The target is a pyridoxamine 5'-phosphate oxidase N-terminal domain-containing protein from Actinomycetes.

Target sequence: MPDRTDIERVVAATRYLVIASVGDDGRPWATPVFFAPVGEDRLCWVSSPDSRHSRNIAARPEVALTVFDSTVAVGHAEAAYFDARAHPAPEAAIPDALHALNRRLPPDRQLDPDDLAPTGSLVLYLADIAHRYLLVRGGDAQQGNELDLSLEV

Starting minibinder: SLQDKWTPEERLKLMEERHEELQRELEEAGGDEAKRAALKRKIAKLDYNSLAVKARAAGDTELAQQYFSMARNVP

In silico complex, binder last:
């Protein structure tokens, strides 16, 4: 049975997620960002607050997020999907989120609190996950689906 | 947004205070070469980010973006 440990495996296998955001003009925008999980129910990244996806999030915090491994063979796709609300991290959450990012970064690319506003140019964002889904390939013996589906877990 | 949270003056004051802290740490590092190098890197990044904030406050958004980029690219 597909479950949340399958989501955890997909997340562990990759370093980037794609943010789908929508601006005030209603136009969708897709942005890959380096990310980390923070506990079970949050994802985090850093970005300039002047970037298009950051401006979109400021206007409309609802986002869709996708994590997938583009290096797998065709027919073996693994992907996770999230409905979430994104926002700048409150000060109290910054140490844990920076730690989560830094565990996935090499020593020469570590993020420092000084890299964040006000002393730096970046903002740390959190996405609070509302719903999460796993790609279930068509023909799965346990699920019995003929076509690919996104199964909420 | 980030710009709404601090005025340029508030940002620059916090950055100046941080600069002073880093300079004191550098003076206290003695002969620890790795620590000195890391502190010099932080100071260089902070100096570029301060110039970016000043440029933005003066209305020169292109120059501000150049300084932010320089801060990100400090080796």
């Amino acid at each position: 049975m597909p479950d949340r440990t399958d989501i955890e495996r997909v997340v562990a296998a990759t370093r980037y997620l794609v943010i789908a955001s929508v601006g005030d003009d209603g136009r969708p925008w897709a942005t890959p960002v380096f990310f980390a999980p923070v506990g079970e129910d949050r994802l985090c990244w850093v970005s300039s607050p002047d970037s298009r996806h950051s401006r979109n999030i400021a206007a409309r915090p609802e986002v869709a997020l996708t994590v997938f491994d583009s290096t797998v063979a065709v027919g073996h796709a693994e992907a996770a999907y999230f409905d979430a609300r994104a926002h700048p991290a409150p000060e109290a959450a910054i140490p844990d989120a920076l730690h989560a990012l830094n565990r996935r970064l090499p020593p020469d690319r570590q993020l420092d609190p000084d890299d964040l506003a006000p002393t730096g140019s970046l903002v740390l964002y959190l996405a609070d996950i509302a719903h999460r889904y796993l790609l279930v390939r068509g023909g799965d013996a346990q699920q019995g689906n003929e076509l690919d589906l996104s199964l909420e877990v | 947004s980030l710009q709404d949270k601090w005025t340029p003056e508030e940002r620059l004051k916090l950055m100046e205070e941080r600069h002073e802290e880093l300079q004191r740490e550098l003076e206290e590092a003695g002969g620890d070469e790795a620590k000195r190098a890391a502190l010099k890197r932080k100071i260089a990044k902070l100096d570029y980010n301060s110039l970016a904030v000043k440029a933005r406050a003066a209305g020169d958004t292109e120059l501000a973006q150049q300084y932010f980029s320089m801060a990100r690219n400090v080796p």

All structures and binding outcomes here came from computational prediction, and none was measured.

## Candidate 1

R11L + M15Y + K45L + Q65M was made on the starting binder, the initial baseline. R11 had hydrogen-bonded to the backbone of target P118 and G120, M15 had rested on target T119, K45 had salt-bridged target D115, and Q65 had grazed target D50. The candidate scored far below the baseline, with no reliable pose. Leucine can supply neither hydrogen bonds nor charge, a plausible cost at positions 11 and 45.

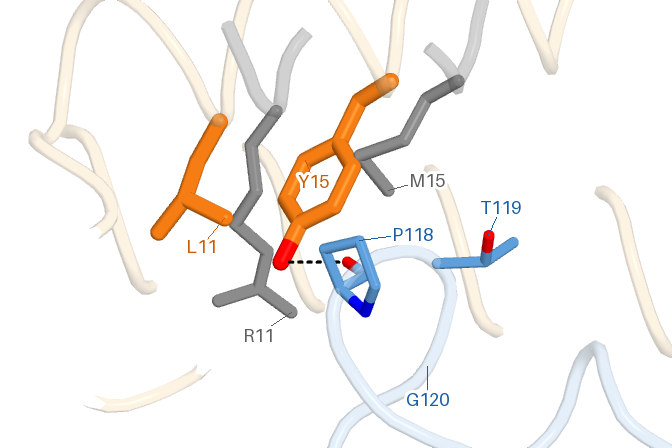
M15Y and R11L near target P118, T119 and G120, with old side chains gray, new ones orange and target residues blue. These views use one predicted model apiece and draw its polar contacts as dashes; some don't hold up in repeat predictions, and the text doesn't count them.

## Candidate 2

In R18H + F68A + R72Q, the old R18 had salt-bridged target D114 and lain against T119, while F68 had packed against target S121 and R72 had brushed it. The modelled interaction was essentially unchanged, and the baseline stayed. H18 hydrogen-bonded to D114 and kept the packing, A68 only skimmed S121, and Q72 grazed target L122. Binder N49 gained a hydrogen bond to S121, perhaps offsetting the lost ring.

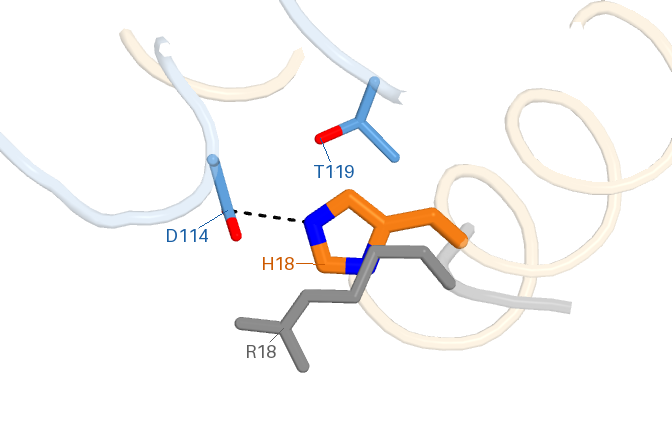
R18H beside target D114 and T119.

## Candidate 3

Q3M + R18M + K45R + R56K altered Q3's hydrogen bond to target D50 and the salt bridges from R18, K45 and R56 to target D114, D115 and D50, respectively. This scored far below the baseline and could not be placed with confidence. R45 and K56 remained positive, so the charge lost opposite D114 was one suspect.

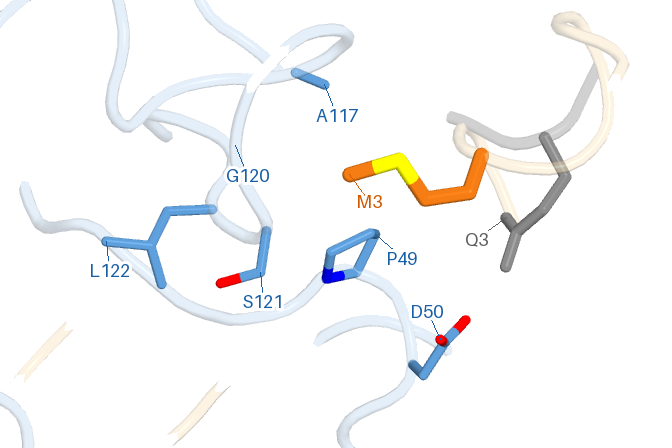
Q3M with target P49, D50, A117 and S121.

## Candidate 4

Next came Q3W + W6Y + L12M + A38R. Q3 had bonded to target D50 and W6 had covered target A117 and P118; L12 and A38 had made no lasting contact. The modelled interaction got weaker. The pose shifted, with W3 lying on target P49, S121 and V123, Y6 reaching only P118, and R72 gaining target L122. L2, R11 and R18 all lost packing, suggesting that the new rings fitted at their neighbors' expense.

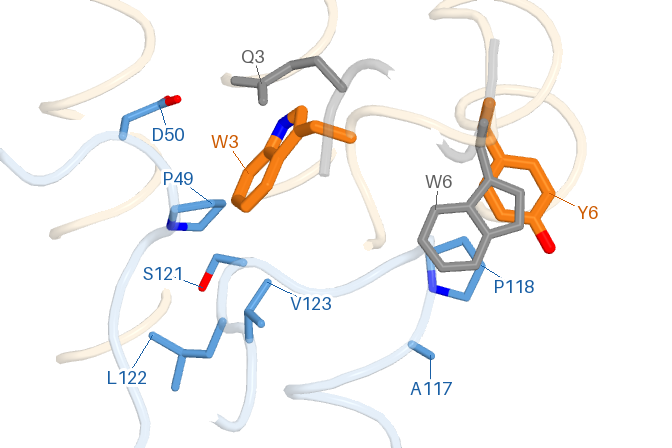
Q3W and W6Y near target P49, A117, P118 and V123.

## Candidate 5

L14R + M15E + R72T replaced two helix 1 residues that had rested on target P118 and T119, along with a faint contact to target S121. The result fell far below the baseline, and no dependable pose emerged. Charged groups are costly to bury, which may explain a poor fit where nonpolar side chains had covered the target's loop.

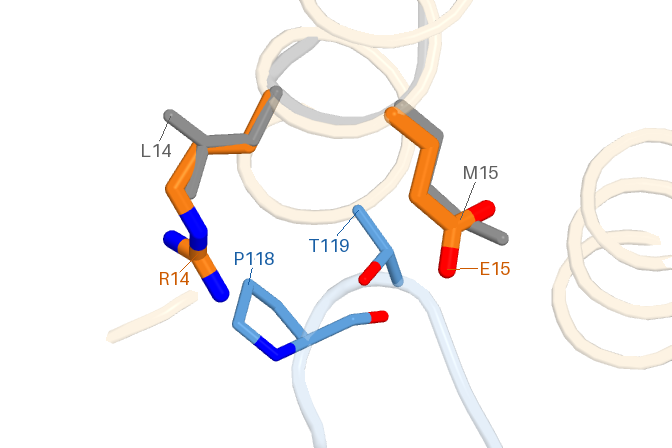
M15E and L14R by target P118 and T119, with the variant laid onto the earlier pose.

## Candidate 6

M15D + R18H + R72L changed M15 on target T119, R18 at target D114 and R72 at the edge of target S121. It scored far below the baseline, its placement uncertain. Since H18 had been tolerated in candidate 2, suspicion fell more on the short, charged D15.

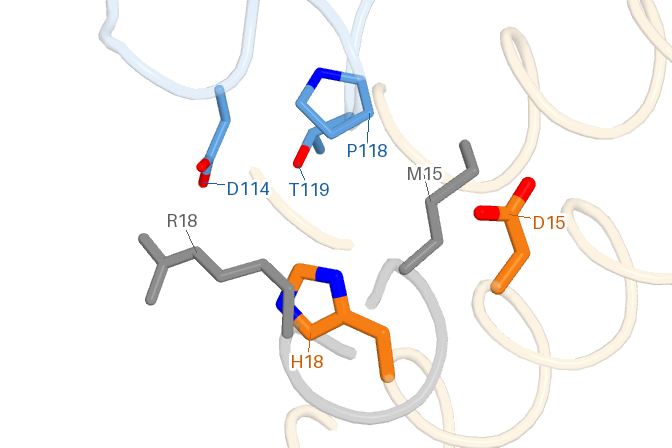
R18H and M15D near target D114, P118 and T119.

## Candidate 7

L2F + L46M + F68W exchanged hydrophobic residues that had touched target V123, T119 and S121, respectively. The modelled interaction got stronger, and this became the baseline. F2 added target P88, M46 added D114 and W68 added G120, although R18 no longer packed against T119. Broader coverage with the polar anchors intact probably helped, but no replacement could be credited alone.

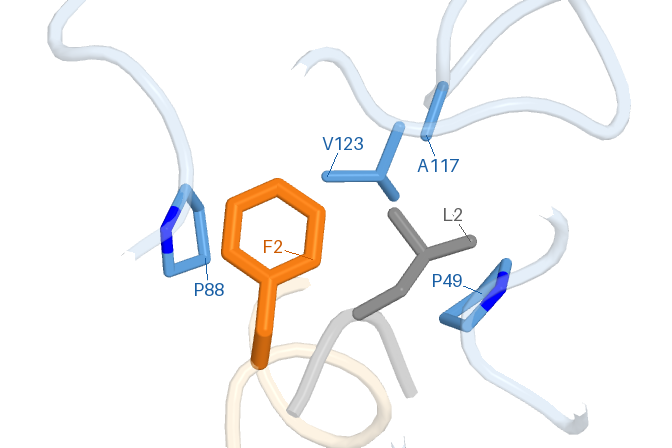
L2F among target P49, P88, A117 and V123.

## Candidate 8

R18M + R56N + R72I took away arginines that had paired with target D114, paired with D50 and brushed S121. The candidate scored far below the new baseline and lacked a trustworthy pose. Shedding so much positive charge likely suited this acidic surface poorly.

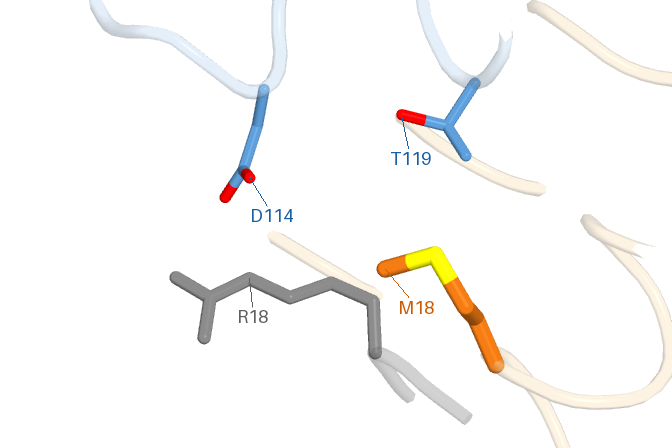
R18M beside target D114 and T119.

## Candidate 9

The replacements were Q3M + M15L + M46V + R56Q. Q3 had touched target P49 and bonded to D50, M15 had rested on T119, M46 had spanned D114 and T119, and R56 had salt-bridged D50. This scored above the baseline, and all four were carried forward.

M3 lay across target P49, A117 and S121, L15 kept T119, V46 kept D114, and Q56 had no steady contact. Binder S1 now hydrogen-bonded to D50, while F2 gained A117 and K45 gained packing on target D112. Fuller nonpolar packing near the binder's N-terminus may have outweighed the lost salt bridge. Q3M had also been in candidate 3, showing how a group's outcome can mislead about one member.

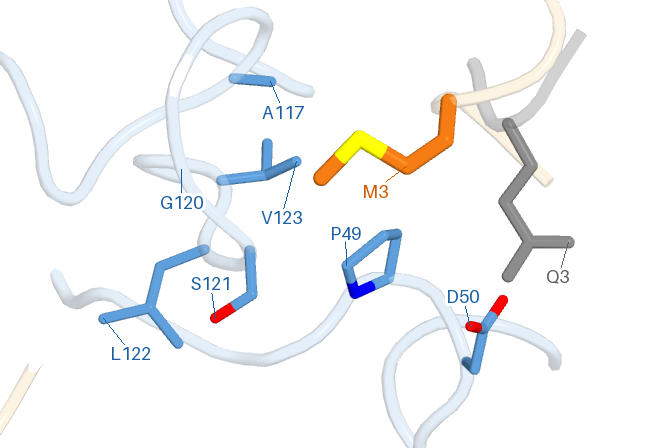
Q3M with target P49, D50, A117 and S121.

## Candidate 10

M3Q + N49D + R72H altered M3's packing on target P49, A117 and S121. In this baseline, binder N49 hydrogen-bonded to the backbone of target D114 and T119, and R72 bonded to S121 while resting on L122. The score dropped far below the baseline, with no credible pose. Aspartate lacks asparagine's hydrogen-bond donor and would bring negative charge near D114, making N49D a likely contributor.

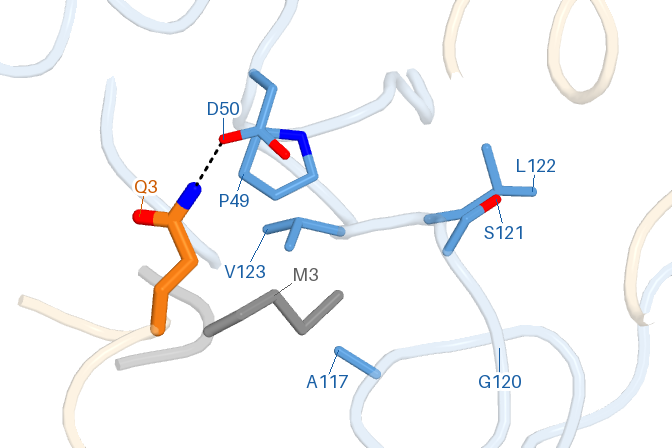
M3Q near target P49, D50, A117 and S121.

## Candidate 11

Before L14V + V46A + R72Y, L14 had rested on target P118, V46 on D114, and R72 had engaged S121 and L122. The modelled interaction weakened. V14 only grazed P118 and T119, A46 lost steady contact, and Y72 lay on target L111 and L122 without the S121 bond. F2 also lost A117, and N49 its bond to D114. The shorter side chains probably left the interface underfilled.

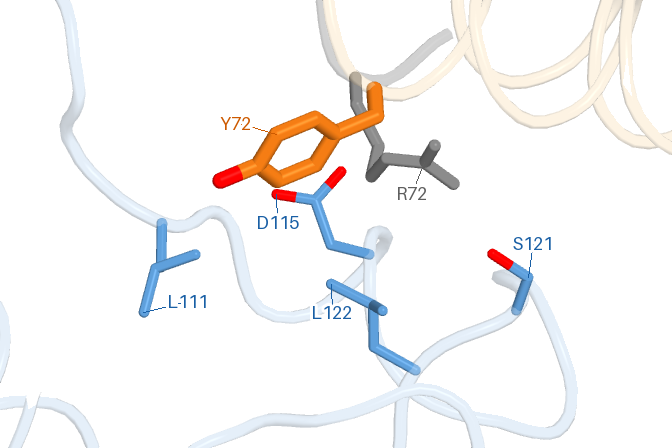
R72Y with target L111, D115, S121 and L122.

## Candidate 12

S1D + F2M + R11H + L14F involved S1's bond to target D50, F2's packing on P88, A117 and V123, and the hold of R11 and L14 around P118. It scored far below the baseline, and the pose was unresolved. D1 could repel D50, and histidine may be too short to reproduce arginine's backbone bonds.

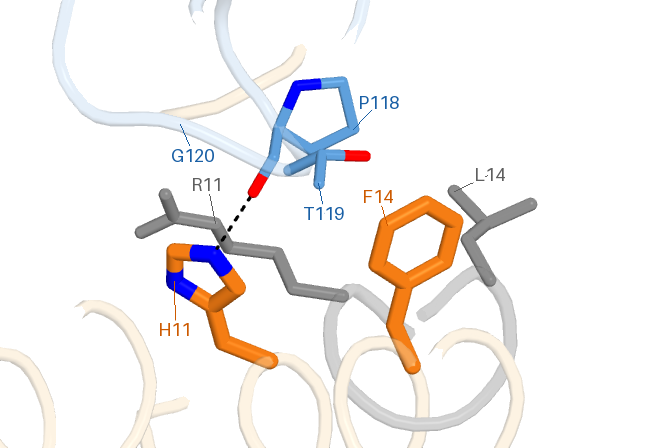
L14F and R11H by target P118, T119 and G120.

## Candidate 13

F2L + W6Y + W68F shrank the aromatics on target P88, A117 and V123 (F2), A117 and P118 (W6), and S121 (W68). The modelled interaction became much weaker. L2 merely brushed A117 and V123, Y6 kept only P118, and S1 lost its bond to D50, while F68 still reached S121. Thinner packing around the binder's N-terminal loop seemed the likeliest cause.

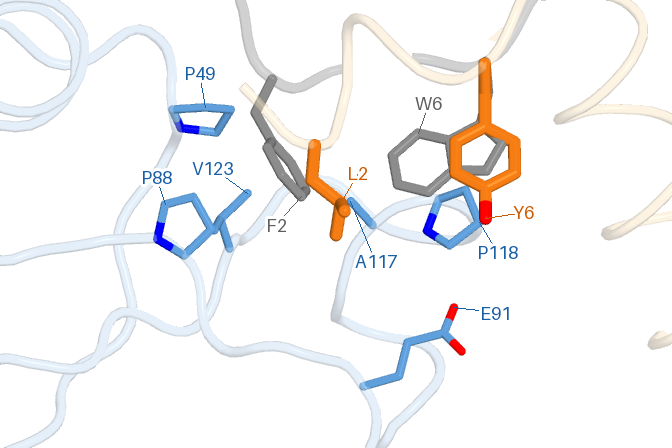
F2L and W6Y near target P88, A117, P118 and V123.

## Candidate 14

In L14Y + L15S + K45E, the leucines had covered target P118 and T119, and K45 had lain along target D112, D114 and D115, salt-bridging the last. This landed far below the baseline without a convincing pose. Glutamate facing those aspartates would be expected to repel them, and serine offers little packing surface.

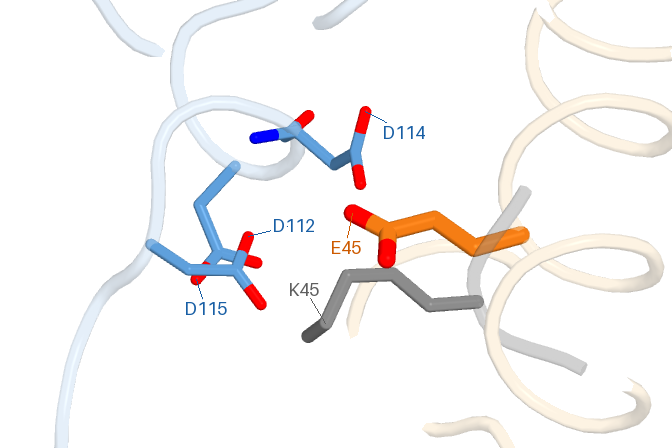
K45E facing target D112, D114 and D115.

## Candidate 15

L14M + R18N + K45F changed L14 on target P118 and the residues salt-bridging D114 and D115. The modelled interaction got far weaker. M14 kept P118, but N18 hardly reached D114, and F45 lay against the aspartates with no charge to pair. V46 and N49 lost contacts too. Touching the acidic patch was apparently no substitute for complementing it.

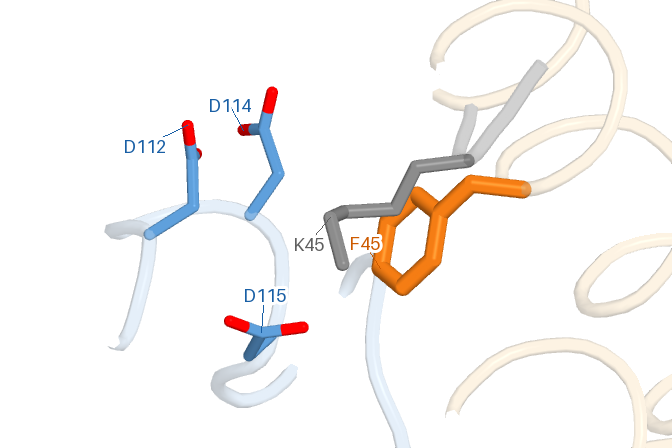
K45F against target D112, D114 and D115.

## Candidate 16

L14N + L15V + R18H + A71F replaced the residues on target P118, T119 and D114, plus an alanine that had grazed D115. The candidate scored far below the baseline, with its position in doubt. Polar N14 and shorter V15 may have covered the loop poorly, or bulky F71 may have crowded it; without reliable contacts, the cause remained open.

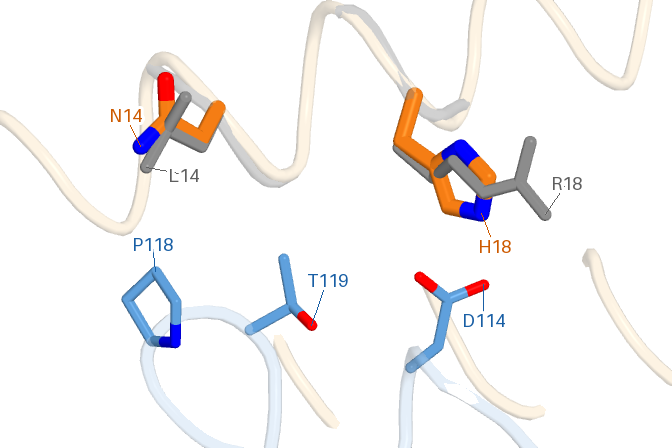
R18H and L14N by target D114, P118 and T119, with the variant laid onto the earlier pose.

## Candidate 17

S1A + F2I + W6F + R18E altered S1's bond to target D50, the aromatic packing on P88, A117, P118 and V123, and R18's salt bridge to D114. The modelled interaction was much weaker. A1 and I2 had no lasting contact, F6 kept only P118, and V46 lost D114. E18 sat close to D114, probably adding repulsion to the lost packing.

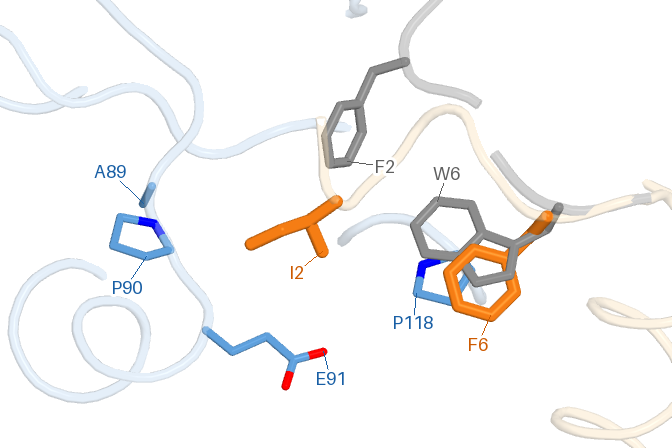
F2I and W6F near target A89, P90, E91 and P118, with the old binder laid onto the new pose.

## What the predictions favor

Candidate 9 was the best overall. It carried L2F + Q3M + M15L + L46V + R56Q + F68W relative to the start, scored above it, and had a confidently predicted interface.

Final sequence: SFMDKWTPEERLKLLEERHEELQRELEEAGGDEAKRAALKRKIAKVDYNSLAVKAQAAGDTELAQQYWSMARNVP

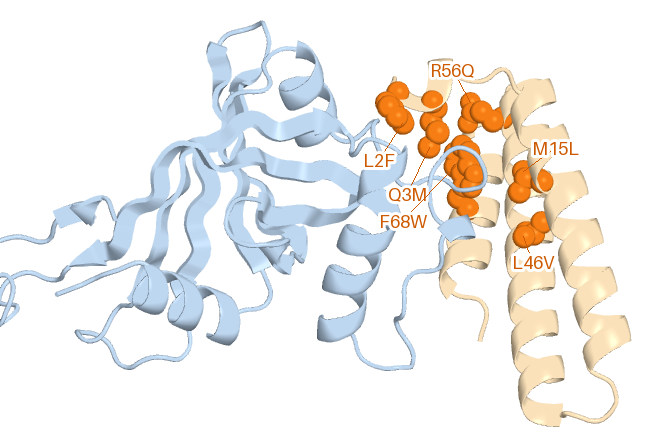
The final complex, with the target pale blue, the binder pale orange and side chains that differ from the start as orange spheres.

Replacements always came in groups, so preferences at single positions were inferred. The predictions favored substantial nonpolar side chains over the target's uncharged surface: F2, M3 and W6 around target P49, P88, A117, P118 and V123, leucines 14 and 15 on P118 and T119, and W68 on S121.

Target D112, D114 and D115 were best met by positive K42, R18 and K45, with V46 packed alongside, though histidine at 18 was tolerated once. Hydrogen-bond donors completed the fit: R11 and N49 to the target backbone, S1 to D50 and R72 to S121. The salt bridge from position 56 was dispensable in the final design.

The predictions argued against acidic residues facing the target's aspartates, charged or small polar residues at 14 and 15, smaller side chains at 2 and 6, and replacing R11 or K45.